Student: What is the target, and where does the binder sit?

Tutor: The target is plastocyanin from an unclassified Candidatus Nitrotoga, possibly just one domain of it. The binder, a nanobody, sits against a patch of loops with both hydrophobic and charged side chains. Every structure and binding effect we discuss is computed rather than measured.

Student: The target sequence is: MGLAAISMTVSAAPNEASGEYHATRKPITVTIDAFQFQPDKIRIKRGQSVIFINKDEVPHTVTPDKNAHFVPSGIIKGGEQHEVLFDSAGVQNYSCDFHPSMRGRVIVK

The starting nanobody is: QVQLVESGGGLVQAGGSLRLSCAASGSIPSLDNVGWYRQAPGKQRELVAAIFSGDMTYYADSVKGRFTLSRDNAKNTVYLQMNSLKPEDTAVYYCNVFEYPLYWGQGTQVTVSS

The predicted pose of the binder on its target:
């Protein structure tokens, strides 16, 4: 079931020689499922974006916590996705506005 | 764990109005975050309106300016006022409190005739 989405991104670059396959050839993704961010911790380079894919039927947000600096996603409806740009270095903690126990972290180098 | 009862649906002519109610029953939490969804036959259930803590609201483009959410804390009830109804609004309407695990009630039928 998840293979179809991954195969779509891989078809754009059938070049398998690169050791940066997950970081540079396809979008960096975080799945929102069962009220959890998956993975809930990632490392990226400054200026990279992350696509948040909401597999829950209810809305969620990706909202910066204190000391995090990025534009919030706003509402990501069930079945939709939203790209979030992380242009500030450092630890970017975030949460869902509606579910305070839903937390994640992006470490931006 | 959430018991919500939808009511207020019915048959109405285009241009008419209905008010749907979402009332909590049993020992469920407050209605801090409540969404109204609708599902027409053969279509996926879609979020049309939501009210969140602090009374922030969301409306789908197809209903903006026609649908209004409100909350009555004394009655532990959220209302969806639907004005200027169109045949395209015909669906079963459901409310949900955005808690895991999700529970969907039987909903309330809204039918808008032309």
């Amino acid at each position: 079931m998840g293979l179809a989405a991954i195969s779509m991104t891989v078809s754009a670059a059938p070049n398998e020689a690169s050791g940066e396959y997950h970081a540079t050839r396809k979008p960096i993704t975080v799945t929102i499922d069962a009220f959890q961010f998956q993975p809930d911790k990632i490392r990226i380079k400054r200026g990279q974006s992350v696509i948040f894919i909401n597999k829950d039927e209810v809305p969620h947000t990706v909202t910066p916590d204190k000391n995090a600096h990025f534009v919030p996603s706003g509402i990501i409806k069930g079945g939709e996705q939203h790209e979030v740009l992380f242009d500030s270095a450092g630890v970017q903690n975030y949460s869902c506005d509606f579910h305070p126990s839903m937390r994640g972290r992006v470490i931006v180098k | 764990q959430v018991q919500l009862v939808e009511s207020g649906g019915g048959l109405v002519q285009a241009g008419g109005s209905l008010r749907l109610s979402c009332a909590a029953s049993g020992s469920i939490p407050s209605l801090d975050n409540v969404g109204w969804y609708r599902q027409a036959p053969g279509k996926q259930r879609e979020l049309v309106a939501a009210i969140f803590s602090g009374d922030m609201t969301y409306y789908a483009d197809s209903v903006k300016g026609r649908f209004t959410l409100s909350r009555d804390n004394a009655k532990n009830t959220v209302y969806l006022q639907m004005n200027s109804l169109k045949p395209e609004d015909t669906a079963v309407y459901y409310c949900n409190v955005f808690e895991y695990p999700l529970y969907w009630g039987q909903g309330t039928q809204v039918t808008v005739s032309s």

How do they meet?

Tutor: We number sequentially along each chain, without an antibody scheme. In the binder's framework, Tyr37, Arg45 and Trp104 gather around target Glu57, and Leu47 touches target Pro59. In CDR2, Phe52 and Met56 lie against target Phe98, while Tyr58 reaches target Ile75 and Lys77. CDR3 has its own Phe98, which rests on target Val58 and Pro59 and makes a backbone hydrogen bond to target His99. Binder Tyr100 meets target Ala34 and Phe35, and binder Leu102 meets target Val58.

Student: What happens with Phe52Tyr + Met56Gln + Tyr58Trp + Phe98Tyr in the binder?

Tutor: This variant is strongly disfavored by the calculation. All four original side chains touch the target, and with them replaced, no reliable binding arrangement emerges. No single replacement can be blamed, and the starting sequence remains the working design.

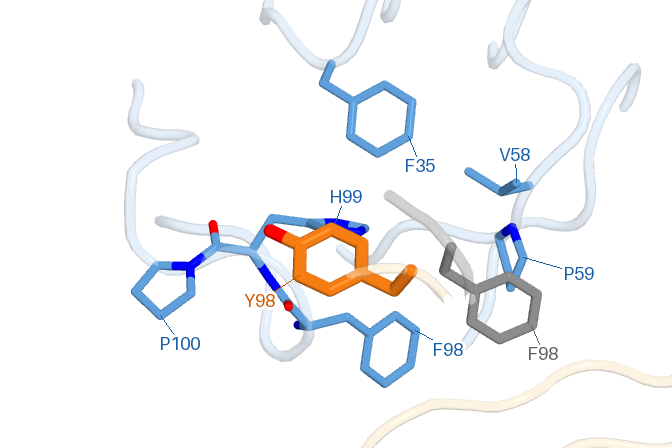
Binder Phe98Tyr, overlaid on the earlier pose near target Val58, Pro59, Phe98 and His99, with the old side chain gray, the new one orange and target residues blue. Throughout, dashed lines are the polar contacts of just the one model drawn; only those that persist from model to model count as bonds in the text.

Student: And Asp32Asn + Met56Lys + Tyr58Asp + Leu102Asp?

Tutor: That is predicted to improve binding, and it becomes the working design. Binder Asp58 forms a salt bridge with target Lys77, where tyrosine offered a hydrogen bond. Binder residues 56 and 102 give up their hydrophobic contacts, and residue 32 has no lasting contact either way.

Elsewhere, binder Asn33, Phe98 and Glu99 gain contact with target Phe98, while binder Leu47, Phe98 and Tyr100 lose target Pro59, Val58 and Ala34, respectively. The charge pair plausibly helps, but its contribution is not isolated.

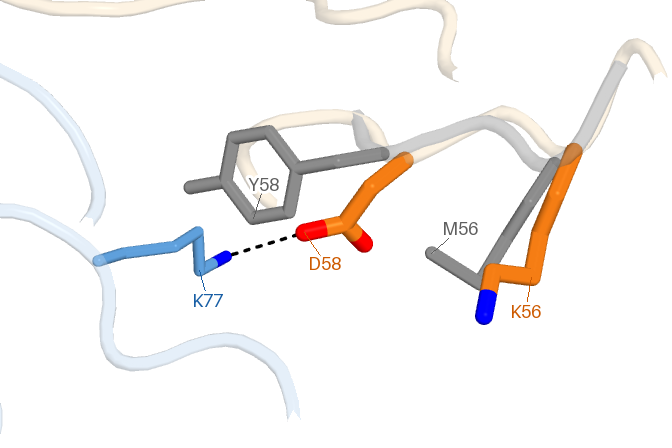
Binder Tyr58Asp + Met56Lys with target Lys77, the old binder overlaid on the new pose.

Student: What does Phe98Gly do to that design?

Tutor: It is predicted to impair binding severely. Binder Phe98 lies against target Pro59 and Phe98, and with glycine the nanobody cannot be placed with confidence. Losing the ring probably empties a hydrophobic space and loosens the backbone that bonds to target His99.

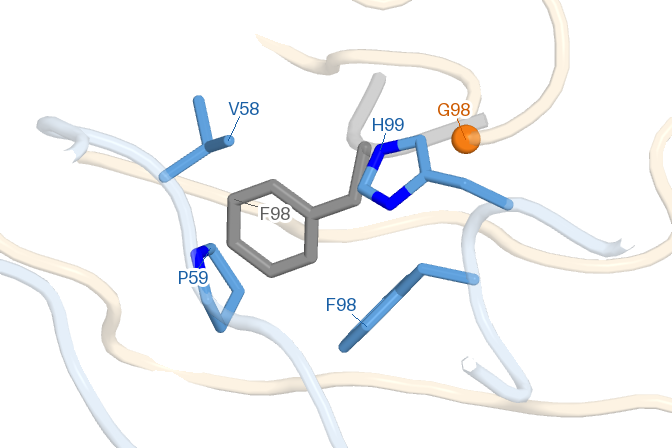
Binder Phe98Gly beside target Val58, Pro59, Phe98 and His99.

Student: How about Phe52Arg?

Tutor: The calculation strongly disfavors it. Binder Phe52 covers target Ile75 and Phe98 in the working design, whereas the arginine variant has no dependable pose. A flexible, charged side chain seems a poor partner for that nonpolar surface.

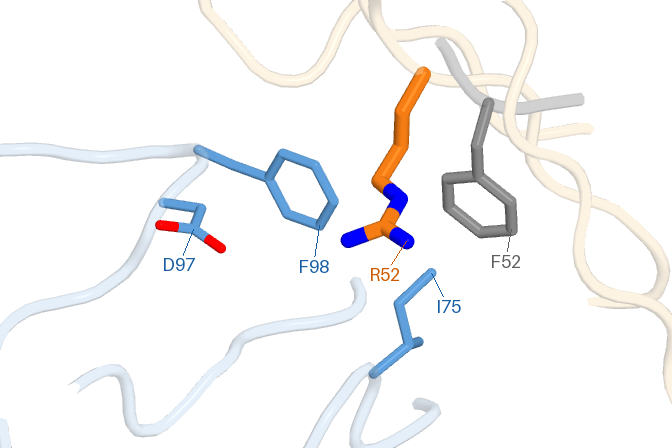
Binder Phe52Arg beside target Ile75, Asp97 and Phe98.

Student: And Pro101Leu, in CDR3?

Tutor: Predicted binding is greatly impaired. The proline nestles against target Phe35, Val58 and His99, and leucine yields no convincing complex. Its longer, branched side chain may crowd those residues or change how the loop turns.

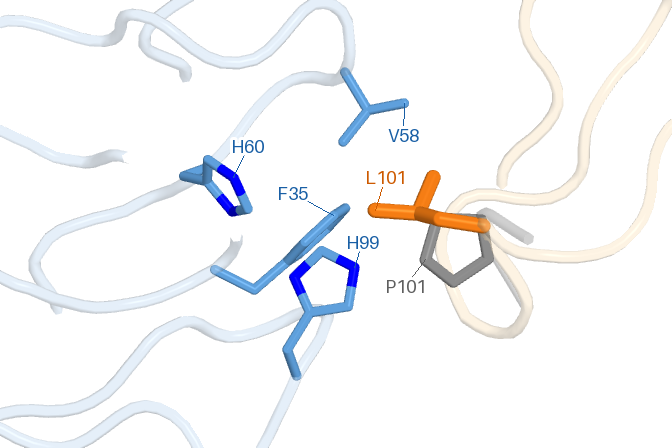
Binder Pro101Leu, overlaid on the earlier pose near target Phe35, Val58 and His99.

Student: What about Asn96Val?

Tutor: It is disfavored by the calculation. Binder Asn96 only grazes target Val58, and valine makes no stable contact, yet the nanobody shifts. Binder Phe98 regains target Val58 but loses its backbone hydrogen bond to target His99, which bonds to binder Asp102 instead. Binder Glu99 also leaves target Phe98, and binder Pro101 leaves target Phe35. The asparagine may therefore help position CDR3.

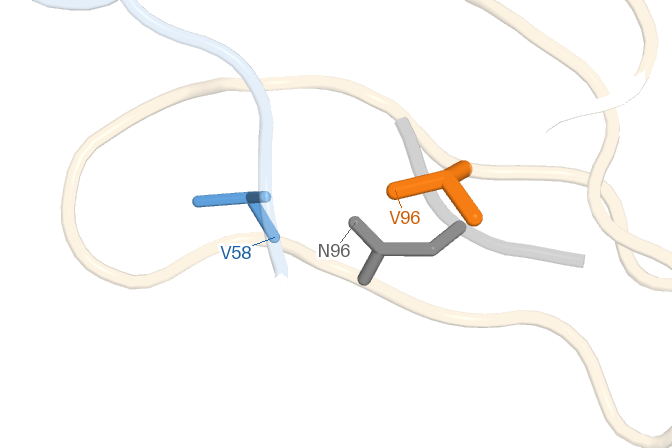
Binder Asn96Val beside target Val58.

Student: How does Phe52Tyr + Asp58Tyr + Phe98Met + Pro101Met fare?

Tutor: Predicted binding is about unchanged, so the working design stays. In a shifted pose, binder Tyr52 keeps target Ile75 and Phe98 and adds Asp97. Binder Tyr58 touches target Ile75 and hydrogen-bonds to Lys77 in place of the salt bridge. Binder Met98 still meets target Pro59 and Phe98, while binder Met101 retains only target Val58.

The backbone bond to target His99 passes from binder residue 98 to Glu99. Binder Lys56 gains a salt bridge with target Asp97, but binder Tyr37 and Arg45 lose their polar links to target Glu57. Gains and losses appear to cancel.

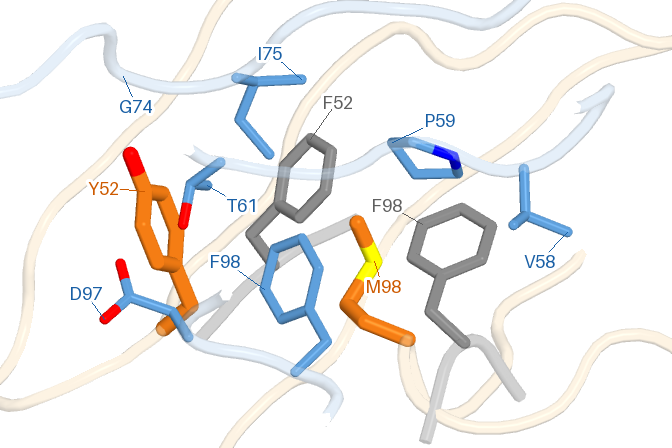
Binder Phe98Met + Phe52Tyr among target Val58, Pro59, Ile75, Asp97 and Phe98.

Student: And Lys56Met + Asp58Tyr + Phe98Pro + Asp102Leu?

Tutor: The calculation heavily disfavors this set, giving no trustworthy pose. Three replacements restore starting residues, at the cost of the aspartate that pairs with target Lys77. Proline at binder position 98 removes the aromatic ring and constrains the backbone, making it a suspect, though an unproven one.

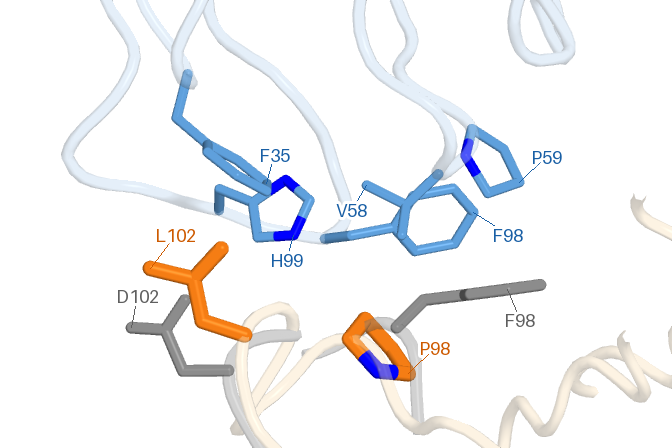
Binder Phe98Pro + Asp102Leu, overlaid on the earlier pose near target Phe35, Val58, Pro59 and Phe98.

Student: What comes of Asp58Gln + Phe98His + Glu99Leu + Pro101Gly?

Tutor: Together they are predicted to impair binding sharply. The charge facing target Lys77 disappears, and the CDR3 stretch touching target Phe35, Pro59 and Phe98 is rewritten. With no credible complex, their effects cannot be separated.

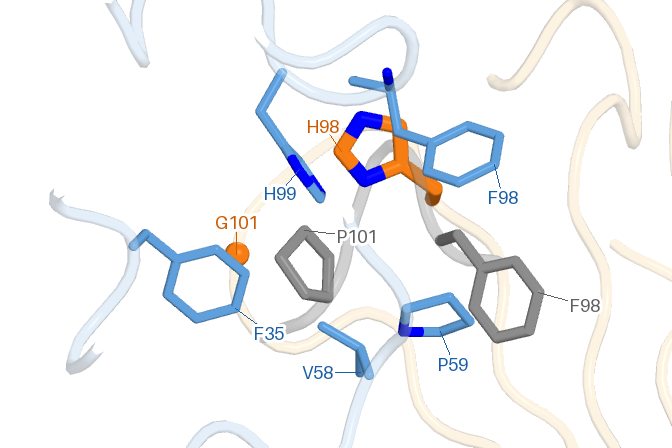
Binder Phe98His + Pro101Gly, overlaid on the earlier pose near target Phe35, Pro59, Phe98 and His99.

Student: What about Phe98Leu alone?

Tutor: It is strongly disfavored by the calculation, which finds no settled placement. Leucine is hydrophobic too, so that property alone seems insufficient. Spanning target Pro59 and Phe98 may take phenylalanine's reach, which flexible methionine might approximate.

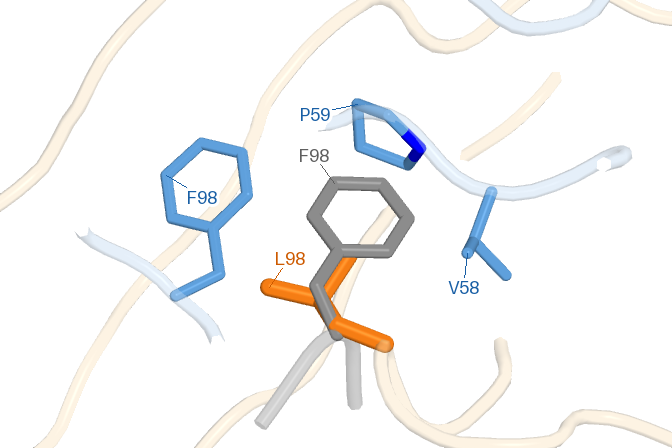
Binder Phe98Leu beside target Val58, Pro59 and Phe98.

Student: And Pro101Gly alone?

Tutor: It is strongly favored by the calculation and joins the working design. Where proline rested on target Phe35, Val58 and His99, glycine only brushes the first two. Binder Asp102 now lies against target Phe35, and binder Asp58 keeps its salt bridge to target Lys77 while losing their close packing.

These contacts hardly explain so large a gain, but glycine may let the loop adopt a more comfortable turn. The same replacement appears in the disfavored set with Phe98His, so a combination can conceal a useful change.

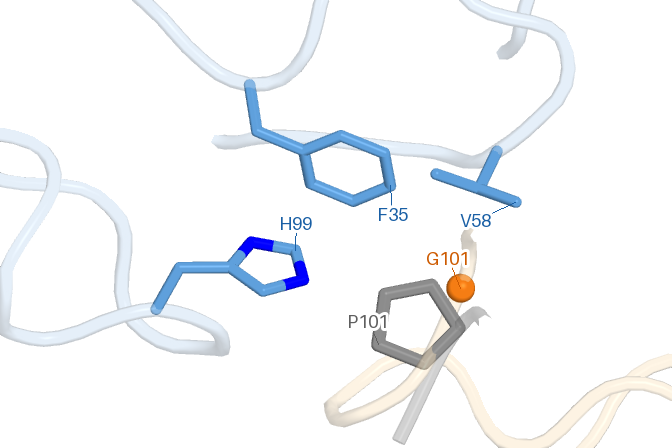
Binder Pro101Gly beside target Phe35, Val58 and His99.

Student: From there, what does Asn33Glu + Phe98Ile + Gly101Pro + Asp102Gly do?

Tutor: It is predicted to impair binding greatly, with no reliable pose. Besides undoing the glycine at 101, it alters binder Asn33 and Phe98, both against target Phe98, and removes the side chain of binder Asp102, beside target Phe35. Any of these could contribute.

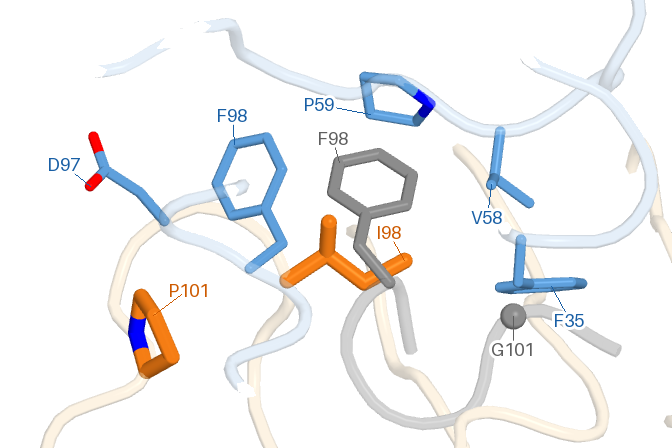
Binder Phe98Ile + Gly101Pro near target Phe35, Val58, Pro59 and Phe98.

Student: How about Asn96Arg?

Tutor: The calculation disfavors it by a wide margin. The asparagine's glancing contact with target Val58 explains little, and the variant's placement is uncertain. A long, charged side chain may disturb the base of CDR3, consistent with the shaping role that Asn96Val suggests.

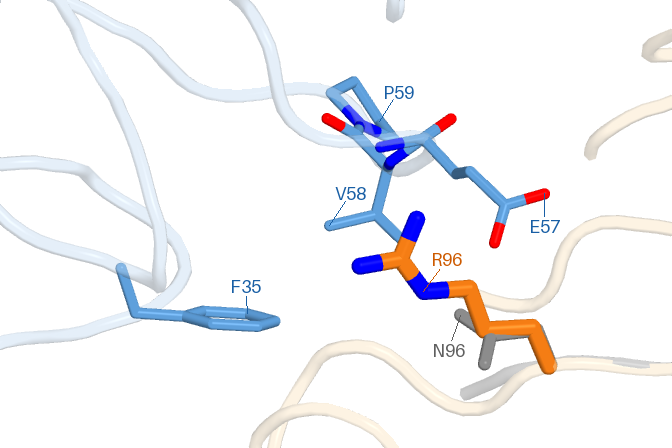
Binder Asn96Arg, overlaid on the earlier pose near target Phe35, Glu57, Val58 and Pro59.

Student: And Pro29Phe + Phe98Pro + Gly101Pro + Asp102Leu?

Tutor: Predicted binding is severely impaired, and no clear complex emerges. Binder Pro29 has no persistent target contact, whereas binder Phe98 and Asp102 both sit at the interface. Two added prolines could distort CDR3, but that is an inference.

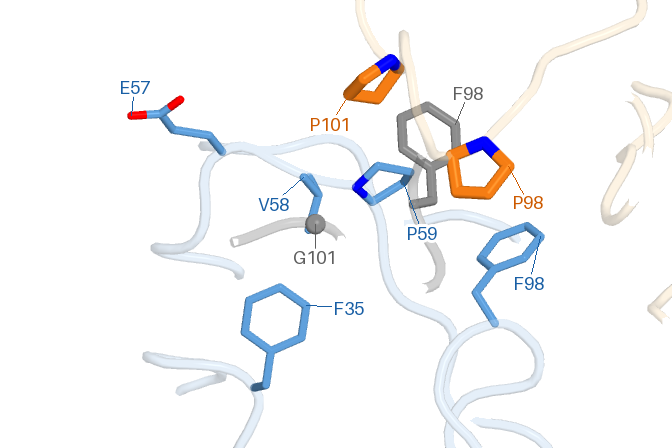
Binder Phe98Pro + Gly101Pro near target Phe35, Val58, Pro59 and Phe98.

Student: What does Glu99Asp do?

Tutor: It is heavily disfavored by the calculation. Binder Glu99 leans on target Phe98, and aspartate leaves the pose unresolved. The charge is the same, so glutamate's extra methylene probably matters, either for touching the ring or for the loop's shape.

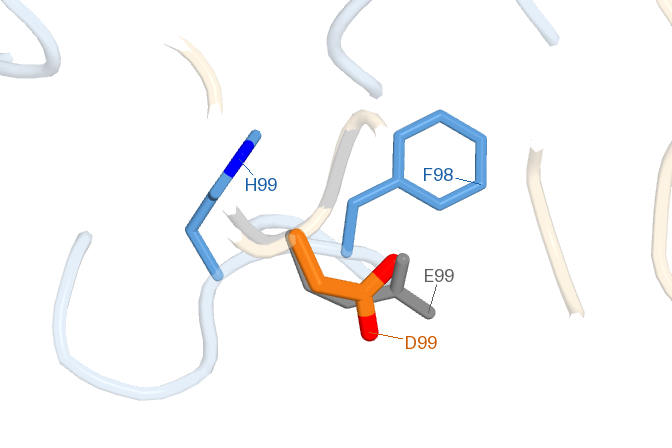
Binder Glu99Asp beside target Phe98 and His99.

Student: What about Asp58Tyr + Phe98Pro + Gly101Pro + Asp102Glu?

Tutor: This variant is predicted to impair binding greatly. It gives up the salt bridge to target Lys77, the ring against target Val58, Pro59 and Phe98, and the favored glycine, while lengthening the residue beside target Phe35. No dependable structure shows which matters most.

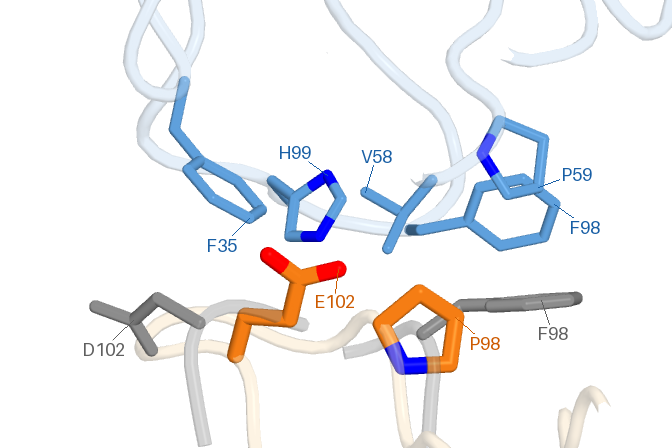
Binder Phe98Pro + Asp102Glu, overlaid on the earlier pose near target Phe35, Val58, Pro59 and Phe98.

Student: And Gly101Tyr?

Tutor: The calculation strongly disfavors it. Glycine just skims target Phe35 and Val58, and tyrosine gives no convincing fit. The ring may lack room, or the loop may need glycine's backbone freedom.

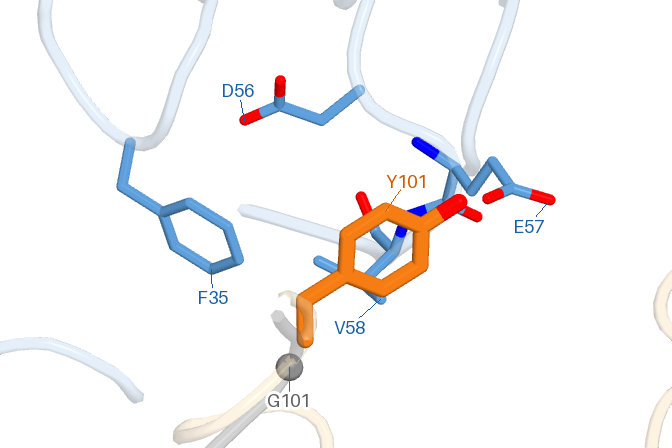
Binder Gly101Tyr, overlaid on the earlier pose near target Phe35, Asp56, Glu57 and Val58.

Student: Which design comes out best overall?

Tutor: The one carrying Asp32Asn + Met56Lys + Tyr58Asp + Pro101Gly + Leu102Asp. It is strongly favored over the start by the calculation, and its interface is predicted with confidence.

Its sequence is: QVQLVESGGGLVQAGGSLRLSCAASGSIPSLNNVGWYRQAPGKQRELVAAIFSGDKTDYADSVKGRFTLSRDNAKNTVYLQMNSLKPEDTAVYYCNVFEYGDYWGQGTQVTVSS

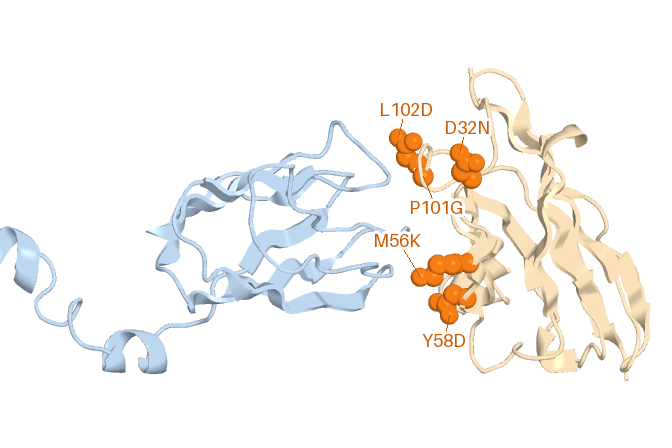
The whole final complex, with the target pale blue, the binder pale orange and side chains that differ from the start as orange spheres.

Student: So what does this target want from a binder?

Tutor: The predictions favor aromatic cover for its hydrophobic patch: binder Phe52 against target Ile75 and Phe98, and binder Phe98 against target Val58, Pro59 and Phe98, with a backbone hydrogen bond to His99. Binder Asn33 and Glu99 also flank target Phe98. The favored design pairs opposite charges too, with binder Asp58 at target Lys77 and binder Arg45, supported by Tyr37 and Trp104, at target Glu57. In CDR3, the predictions prefer asparagine at 96 and glycine at 101, with Asp102 against target Phe35.

They argue against arginine at binder position 52, valine or arginine at 96, glycine or leucine at 98, the shorter aspartate at 99, and leucine or tyrosine at 101. Tyrosine at 52 and methionines at 98 and 101 are tolerated in one combination with a shifted pose, but every other variant that replaces binder Phe98 is predicted to bind far less well.